# Side-chain swaps in a minibinder against a universal stress protein

The target was a universal stress protein from Motilimonas: MAAYQHILVALSLDKDSRTLLNKAVERARIEHAKLTLLHVNMQLNQLYTDMIAMDIEEIKKQLTEQSIAELDTLMAELDYPLIEHRIVCGEMPESILTSAKSLEVDLIIAGHHHGLWSYFHTTAKKLLHQAPCDLLIVPITNH

The starting design was an 87-residue helical minibinder: SEELFDELAETIEEVIDKLDDHNKKIMKRFLKHIKKEKKKGLNKKVLKKALNLLGVAIQLMKRDGKVEKEIIDYYEDRYYEFEDRVN

In silico complex, binder last:
């Protein structure tokens, strides 16, 4: 079985992002793979077209700055040289799938929140049906 | 799905109330617009807009750094619960 060469990890930048990232880095280190940290920011422009453009742009700026700061913090904690980050605006799972295809990744790592409902996260379910490569789903415990 | 929207809107209002005054005003305007769309016809797109707004509100709440981790964790869990029900 060929080793993975480019791993994409989809981060929600929530309380469990470090756990997911640590697992992704561990896998990337073993395989000597490039690791891309992807965060998908919500796309406001398409959902709120009849709202004031300056309000939309101000919120987008704040969200992007926060996402960059959180990714920079997570990356600063890691000792892995083949790592990069990417922020895209869009919807999930489509943005994950598009990024995976564009970057020609051969593994997608995503979290799955168990919560109180015991159901698969909807994004993980859609990824299972449409992923262009191998998919690793990591269970996330919420309490 | 009227009940789902009402639960979403209430949760969004709870998170908005924890934001700074500037972002609170902006987010209240966004919520008001979504409520107007709901009155014209509730559908999956309107529910997705409400879910999206909750996600934005939570991220702004995290940015401020003034809200306790336990509260952020609670609303993040609520977001994923709603995401399952919307999709």
């Amino acid at each position: 079985m060929a080793a993975y060469q480019h791993i994409l990890v989809a981060l929600s930048l929530d309380k469990d992002s470090r756990t997911l990232l640590n697992k992704a880095v561990e896998r990337a280190r073993i395989e000597h793979a490039k690791l891309t940290l992807l965060h998908v920011n919500m796309q406001l422009n398409q959902l709120y077209t009849d709202m004031i453009a300056m309000d939309i742009e101000e919120i987008k700026k704040q969200l992007t700055e926060q996402s960059i700061a959180e990714l920079d913090t997570l990356m600063a904690e890691l000792d892995y040289p083949l790592i990069e980050h990417r922020i895209v605006c869009g919807e999930m799972p489509e943005s994950i799938l598009t990024s995976a295809k564009s970057l020609e990744v051969d593994l997608i790592i995503a979290g799955h929140h168990h919560g109180l409902w015991s159901y698969f996260h909807t994004t993980a379910k859609k990824l299972l049906h449409q992923a262009p490569c191998d998919l690793l789903i990591v269970p996330i415990t919420n309490h | 799905s009227e009940e789902l929207f009402d639960e979403l809107a209430e949760t969004i209002e709870e998170v908005i109330d924890k934001l700074d005054d500037h972002n609170k005003k902006i987010m209240k305007r966004f919520l008001k617009h979504i409520k107007k769309e709901k009155k014209k016809g509730l559908n999956k797109k309107v529910l997705k807009k409400a879910l999206n707004l909750l996600g934005v509100a939570i991220q702004l709440m995290k940015r401020d750094g003034k809200v306790e981790k336990e509260i952020i964790d609670y609303y993040e869990d609520r977001y994923y619960e709603f995401e399952d029900r919307v999709n």

The binder's second and third helices lay across a largely nonpolar stretch of the target, including M42, L47, M51, I56, I59 and L63, bordered by D55, E58, Q62 and E70. Its fourth helix reached target D14, K15 and H113. Each design was built from, and compared with, the best so far, called the incumbent.

All structures and outcomes here were computed, and none was measured.

## E37Q

Binder E37, in helix 2, only grazed target L47. Swapping it for glutamine left predicted binding unchanged. Q37 just brushed target D50, so removing the charge probably mattered little at this edge.

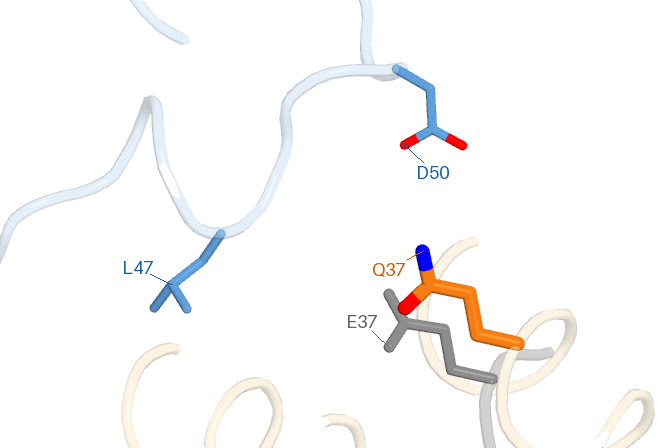
E37Q near target L47 and D50, with the old side chain gray, the new one orange and target residues blue. In every panel, a dashed line is a polar contact in that particular model; only those that persist from model to model count as bonds in the text.

## R29Y

Binder R29, also in helix 2, formed a salt bridge with target D55. With tyrosine there, the modelled interface deteriorated. Y29 rested against target M51, but this nonpolar contact apparently could not replace the charge pairing.

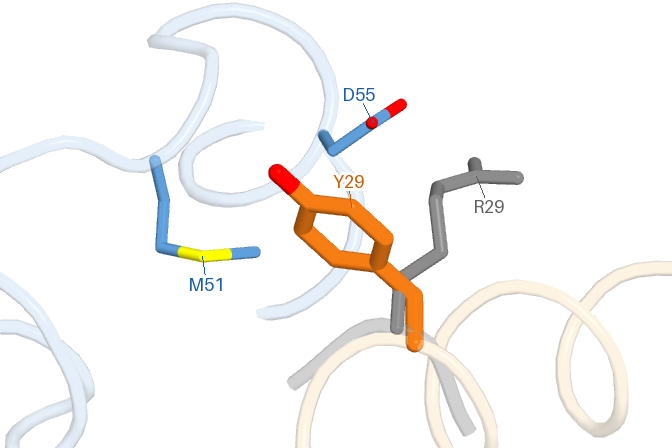
R29Y with target M51 and D55.

## R29K

The next design put lysine in place of the same arginine, the partner of target D55. Predicted binding held steady. K29 kept the salt bridge, suggesting that positive charge mattered more than arginine's particular shape. The starting design remained the incumbent.

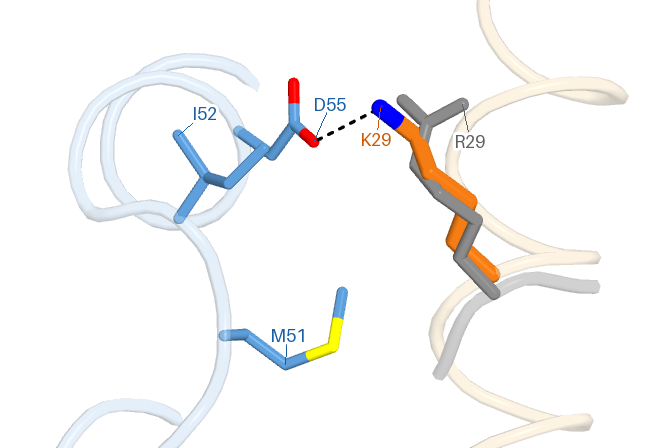
R29K beside target M51, I52 and D55.

## E81Y

Binder E81, in helix 4, had no lasting contact with the target. A tyrosine made no appreciable difference to the modelled interface. Y81 found no steady partner either, so its ring likely buried nothing useful.

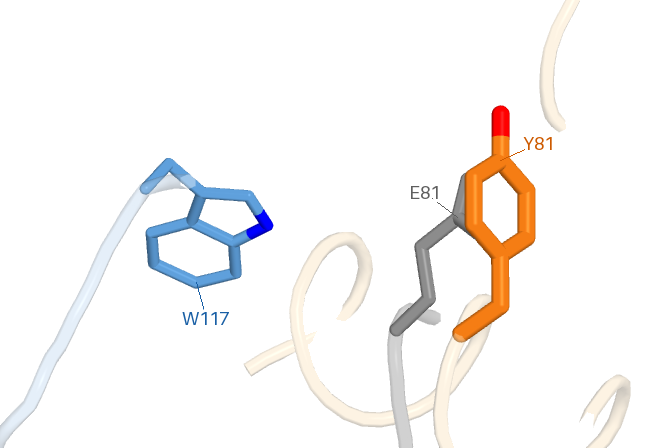
E81Y and target W117.

## Y79F

Binder Y79 leaned against target M42, and this swap removed its hydroxyl. Predicted binding was essentially unchanged. F79 no longer held the contact, which suggests that it had contributed little.

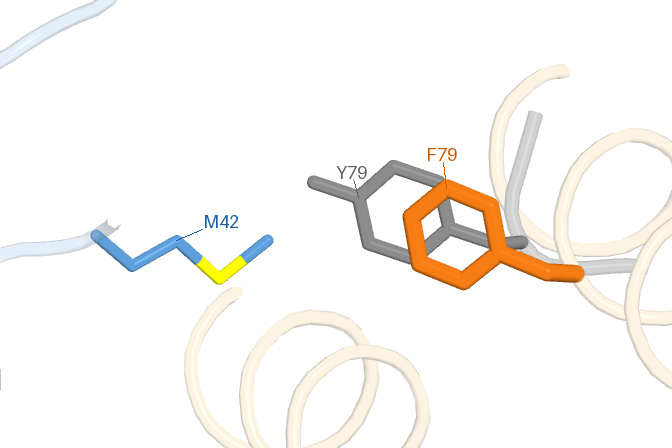
Y79F with target M42.

## N52L

Binder N52, in helix 3, touched target M42 and L47 and hydrogen-bonded to target Y48. On swapping it for leucine, the modelled interface improved. L52 gave up the hydrogen bond but nestled among target M42, L44 and L47. Nearby, binder F30 reached target L47, and binder K49 gained a salt bridge with target D50.

Burying an amide costs it favorable contacts with water, so a similarly sized hydrocarbon probably suited this greasy patch better. The N52L design became the incumbent.

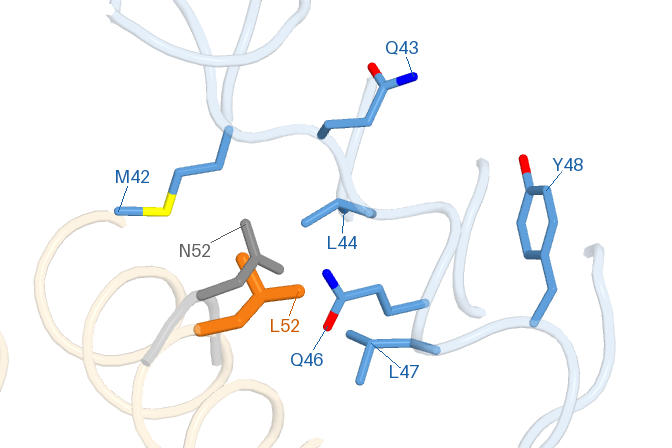
N52L among target M42, Q43, L44, Q46, L47 and Y48.

## L60M, D73A and Y80W

Three swaps came together. Binder L60 touched target I59, Q62 and L63, binder D73 lay against target K15, and binder Y80 contacted target H113 while hydrogen-bonding to target D14. Predicted binding was sharply reduced.

Of those target partners, M60 kept only I59, A73 still touched K15, and W80 hydrogen-bonded to H113 instead of D14. Thinner packing at 60 and the missing hydroxyl at 80 are both plausible causes, but no swap was tested alone.

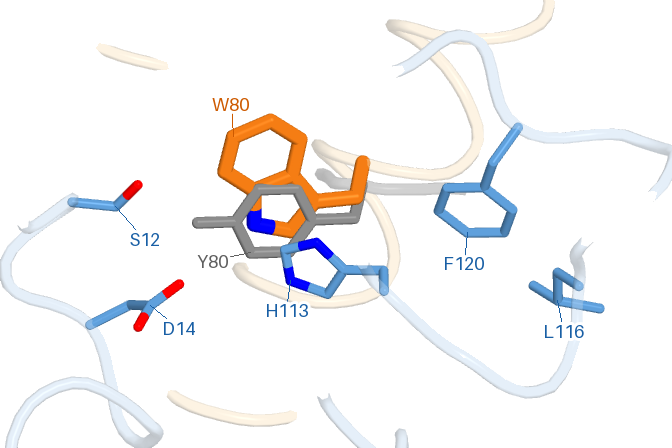
Y80W with target S12, D14, H113, L116 and F120.

## R63Y

Binder R63, in helix 3, lay along target Q62 and Q66 and hydrogen-bonded to the former. Tyrosine in its place reduced predicted binding. Y63 touched both glutamines, but its hydrogen bond went to target E65. A flexible, positive side chain may suit this polar, acidic border better than a rigid ring.

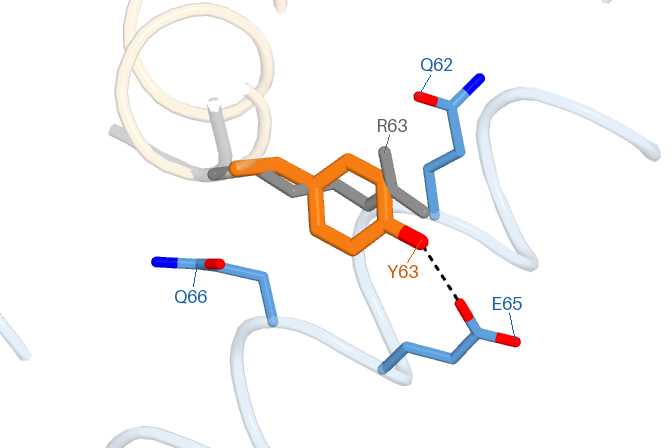
R63Y beside target Q62, E65 and Q66.

## L52Y

The incumbent's L52, seated among target M42, L44 and L47, was swapped for tyrosine. The modelled interface deteriorated badly. Of those neighbors Y52 retained only M42, and the links from binder H22 to target E58 and binder K49 to target D50 disappeared. The patch seemed to favor a compact aliphatic group, with the ring probably too large to settle in.

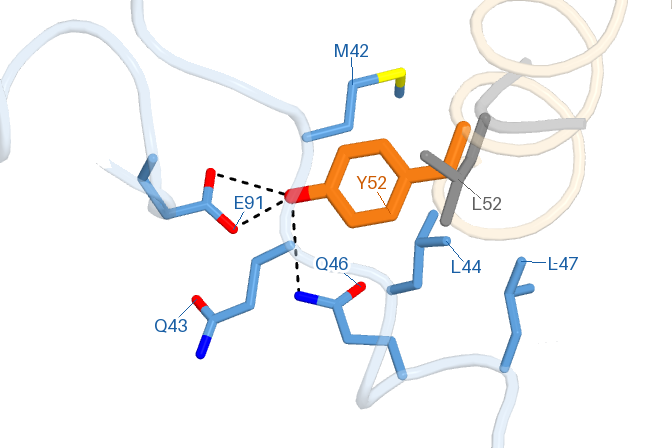
L52Y with target M42, Q43, L44, Q46, L47 and E91.

## N87L

N87, the binder's last residue, made no consistent target contact in the incumbent. Leucine left predicted binding where it was. L87 also stayed unengaged, and a hydrophobic group presumably offers little without a surface to cover.

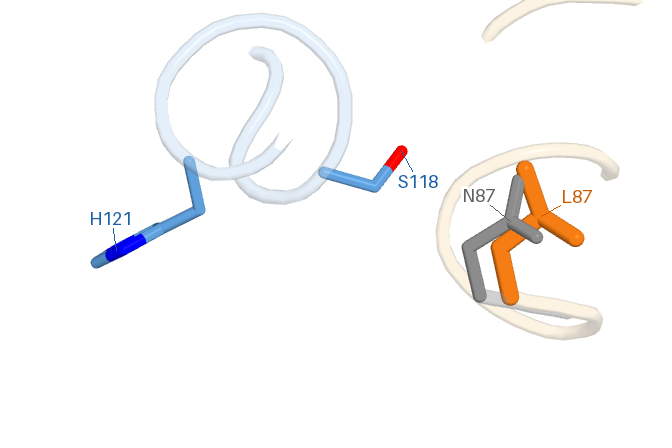
N87L and target S118 and H121.

## E37D

In the incumbent, binder E37 sat close to another negative charge, target D50. Shortening it to aspartate had no clear effect on the modelled interface. D37 no longer kept any target contact, so the repulsion it escaped had probably been weak.

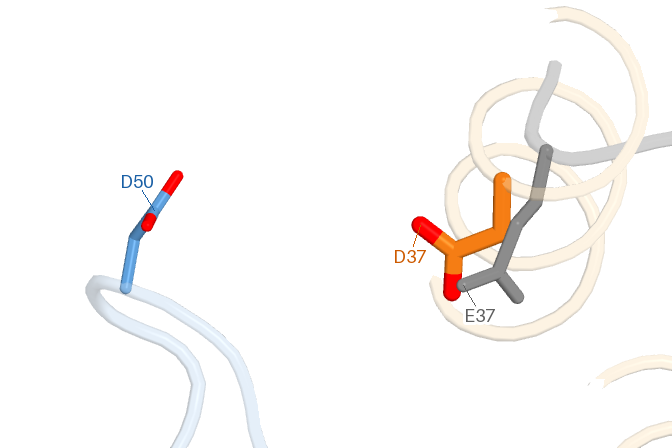
E37D with target D50.

## I26Y, R29K and E37N

All three swaps fell in helix 2. Binder I26 touched target D55 and I59, binder R29 paired with target D55, and binder E37 lay near target D50. Together they reduced predicted binding.

Y26 extended to target E58, K29 kept the salt bridge, and N37 hydrogen-bonded to target D50. However, binder H22 lost its hold on target E58. Since R29K and other swaps at 37 had been neutral, crowding by Y26 is a reasonable suspect, though it was never isolated.

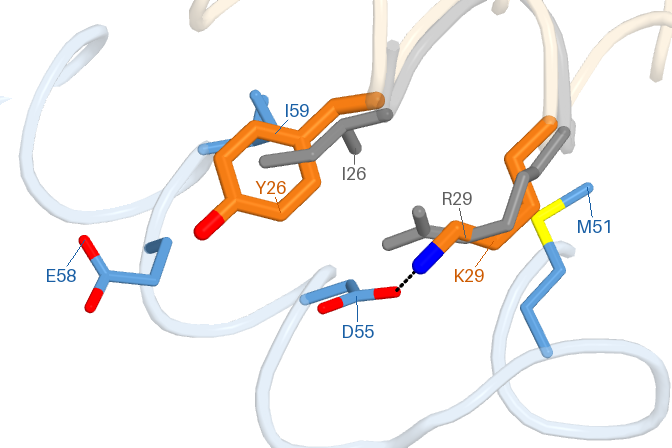
I26Y and R29K with target M51, D55, E58 and I59.

## V56D

Binder V56, in helix 3, rested against target L63. With aspartate there, predicted binding was greatly reduced. The complex could not be modelled with confidence, so no new contacts can be described. Burying a charge among nonpolar side chains is costly, which offers a likely explanation.

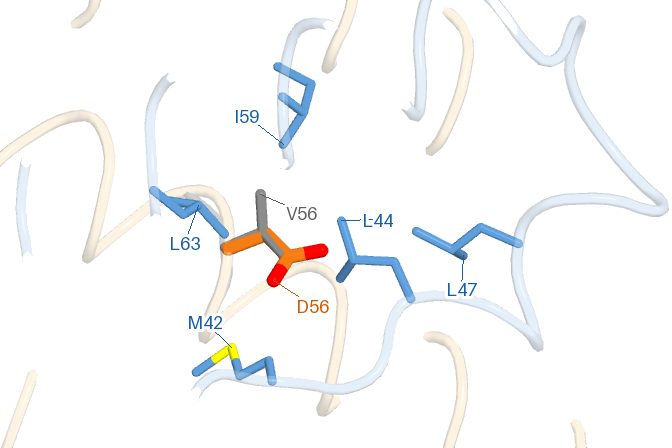
V56D laid onto the incumbent's pose, with target M42, L44, L47, I59 and L63.

## D84N

Binder D84 skimmed target W117, S118, Y119 and H121. The modelled interface was about as good with asparagine. N84 stayed loosely near target S118 and Y119, suggesting that the charge was dispensable in this background.

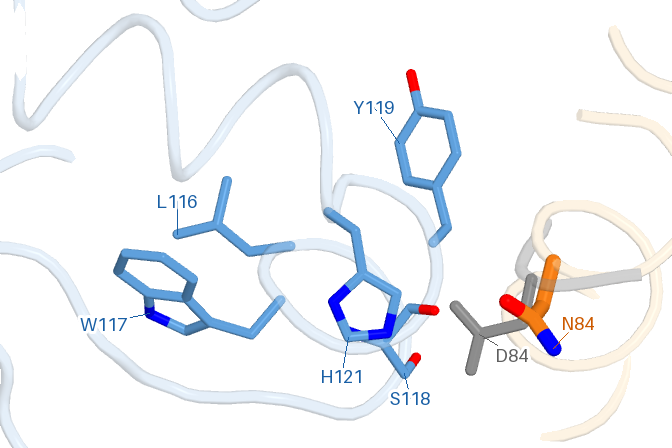
D84N near target L116, W117, S118, Y119 and H121.

## E81A

In the incumbent, binder E81 touched target L116. Trimming it to alanine left predicted binding unchanged. A81 lost that contact, which was presumably a minor one.

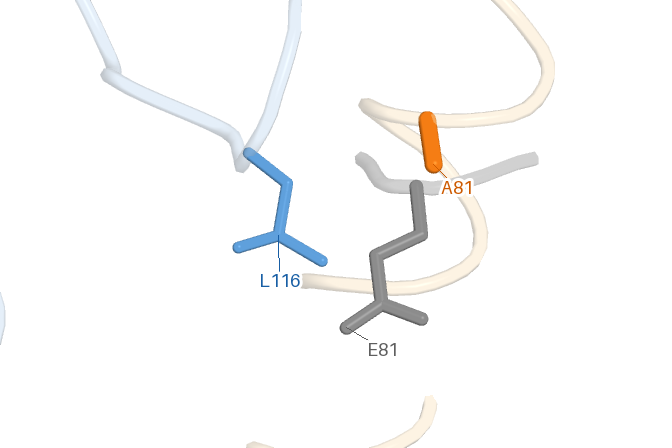
E81A with target L116.

## V56N

Binder V56, the neighbor of target L63, was now swapped for asparagine. The modelled interface deteriorated. N56 touched target L44 as well as L63, but it brought a polar amide to a hydrocarbon surface. With the larger loss for aspartate, this suggests that polarity was costly here and negative charge more so.

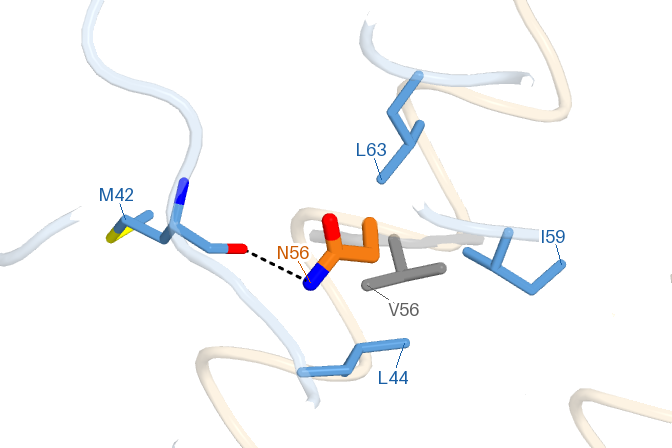
V56N among target M42, L44, I59 and L63.

## R29Y with L52 in place

Binder R29 still paired with target D55 in the incumbent when it was swapped for tyrosine. Predicted binding was reduced, as before. This time the ring lay against target I52, but the salt bridge was again missing. Its loss in both backgrounds supports a preference for positive charge.

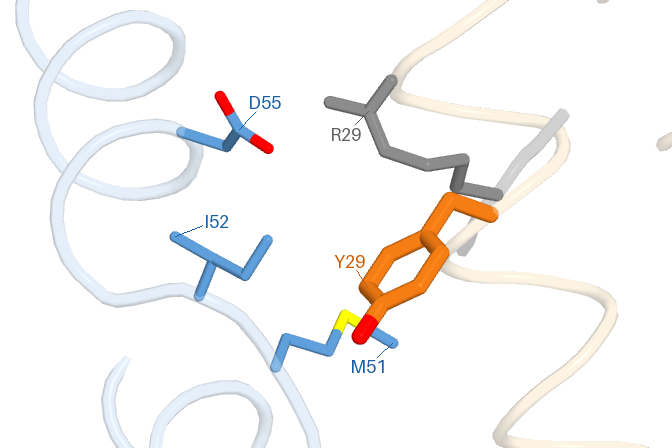
R29Y with target M51, I52 and D55.

## F30W

Binder F30, in helix 2, contacted target L47, M51, D55 and I56. Enlarging it to tryptophan improved predicted binding. W30 kept those neighbors and reached target I59, which binder M27 now touched too. The broader ring likely covered more of a nonpolar surface that had room for it. This design, carrying N52L and F30W, became the incumbent.

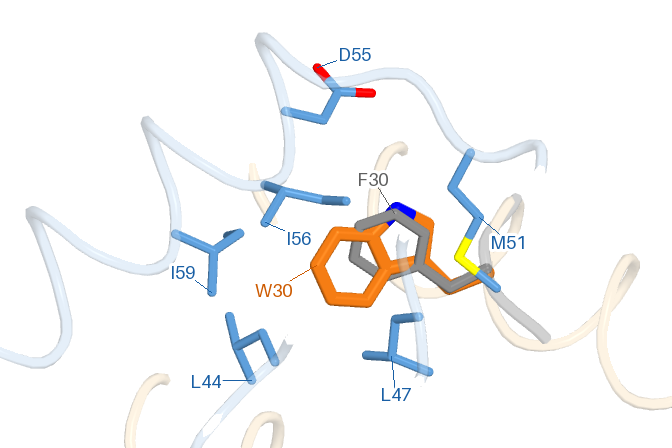
F30W among target L44, L47, M51, D55, I56 and I59.

## H33A, Q59K and D73Y

Binder H33 touched target D50 and M51, binder Q59 touched target M42 and L63, and binder D73 lay against target K15. With all three swapped, the modelled interface improved.

A33 sat against target M51 and I52, and Y73 stayed beside target K15. K59 lay along target L63 and Q66, hydrogen-bonded to target H39 and S67, and formed a salt bridge with target E70. Lysine can cross nonpolar surface and deliver a charge beyond it, an appealing explanation, but the gain belongs to the set. All three swaps were kept.

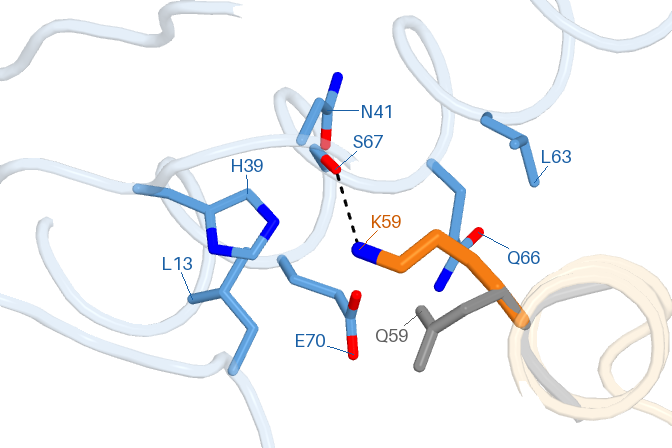
Q59K with target L13, H39, N41, L63, Q66, S67 and E70.

## The resulting design

The best design carried F30W, H33A, N52L, Q59K and D73Y: SEELFDELAETIEEVIDKLDDHNKKIMKRWLKAIKKEKKKGLNKKVLKKALLLLGVAIKLMKRDGKVEKEIIYYYEDRYYEFEDRVN

Its predicted binding was greatly improved over the start, and its interface was modelled with confidence.

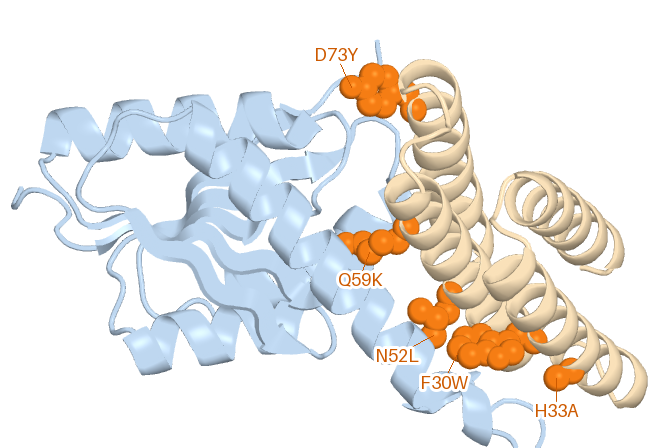
The whole final complex, with the target pale blue, the binder pale orange and the changed side chains as orange spheres.

## What this target wants from a binder

The predictions favored a nonpolar center with side chains sized to fit. That meant tryptophan at binder position 30 over target L47, I56 and I59, leucine at 52 among target M42, L44 and L47, and valine at 56 against target L63. Asparagine or tyrosine at 52 fared worse, as did asparagine or aspartate at 56.

Around that center, they favored positive side chains facing the target's acids. Arginine or lysine served at binder position 29, opposite target D55, and arginine at 63, near target Q62 and E65. Tyrosine is best avoided at both. Binder K59 and K62 both paired with target E70 in the final model, though K59, like A33 and Y73, was supported only as part of a group.

Binder I26, L60 and Y80 seem worth keeping, with the caution that they were changed only in combinations. Swaps confined to binder positions 37, 79, 81, 84 or 87 left predicted binding about the same, so the modelled interface appeared to depend more on a snug center and its charged border.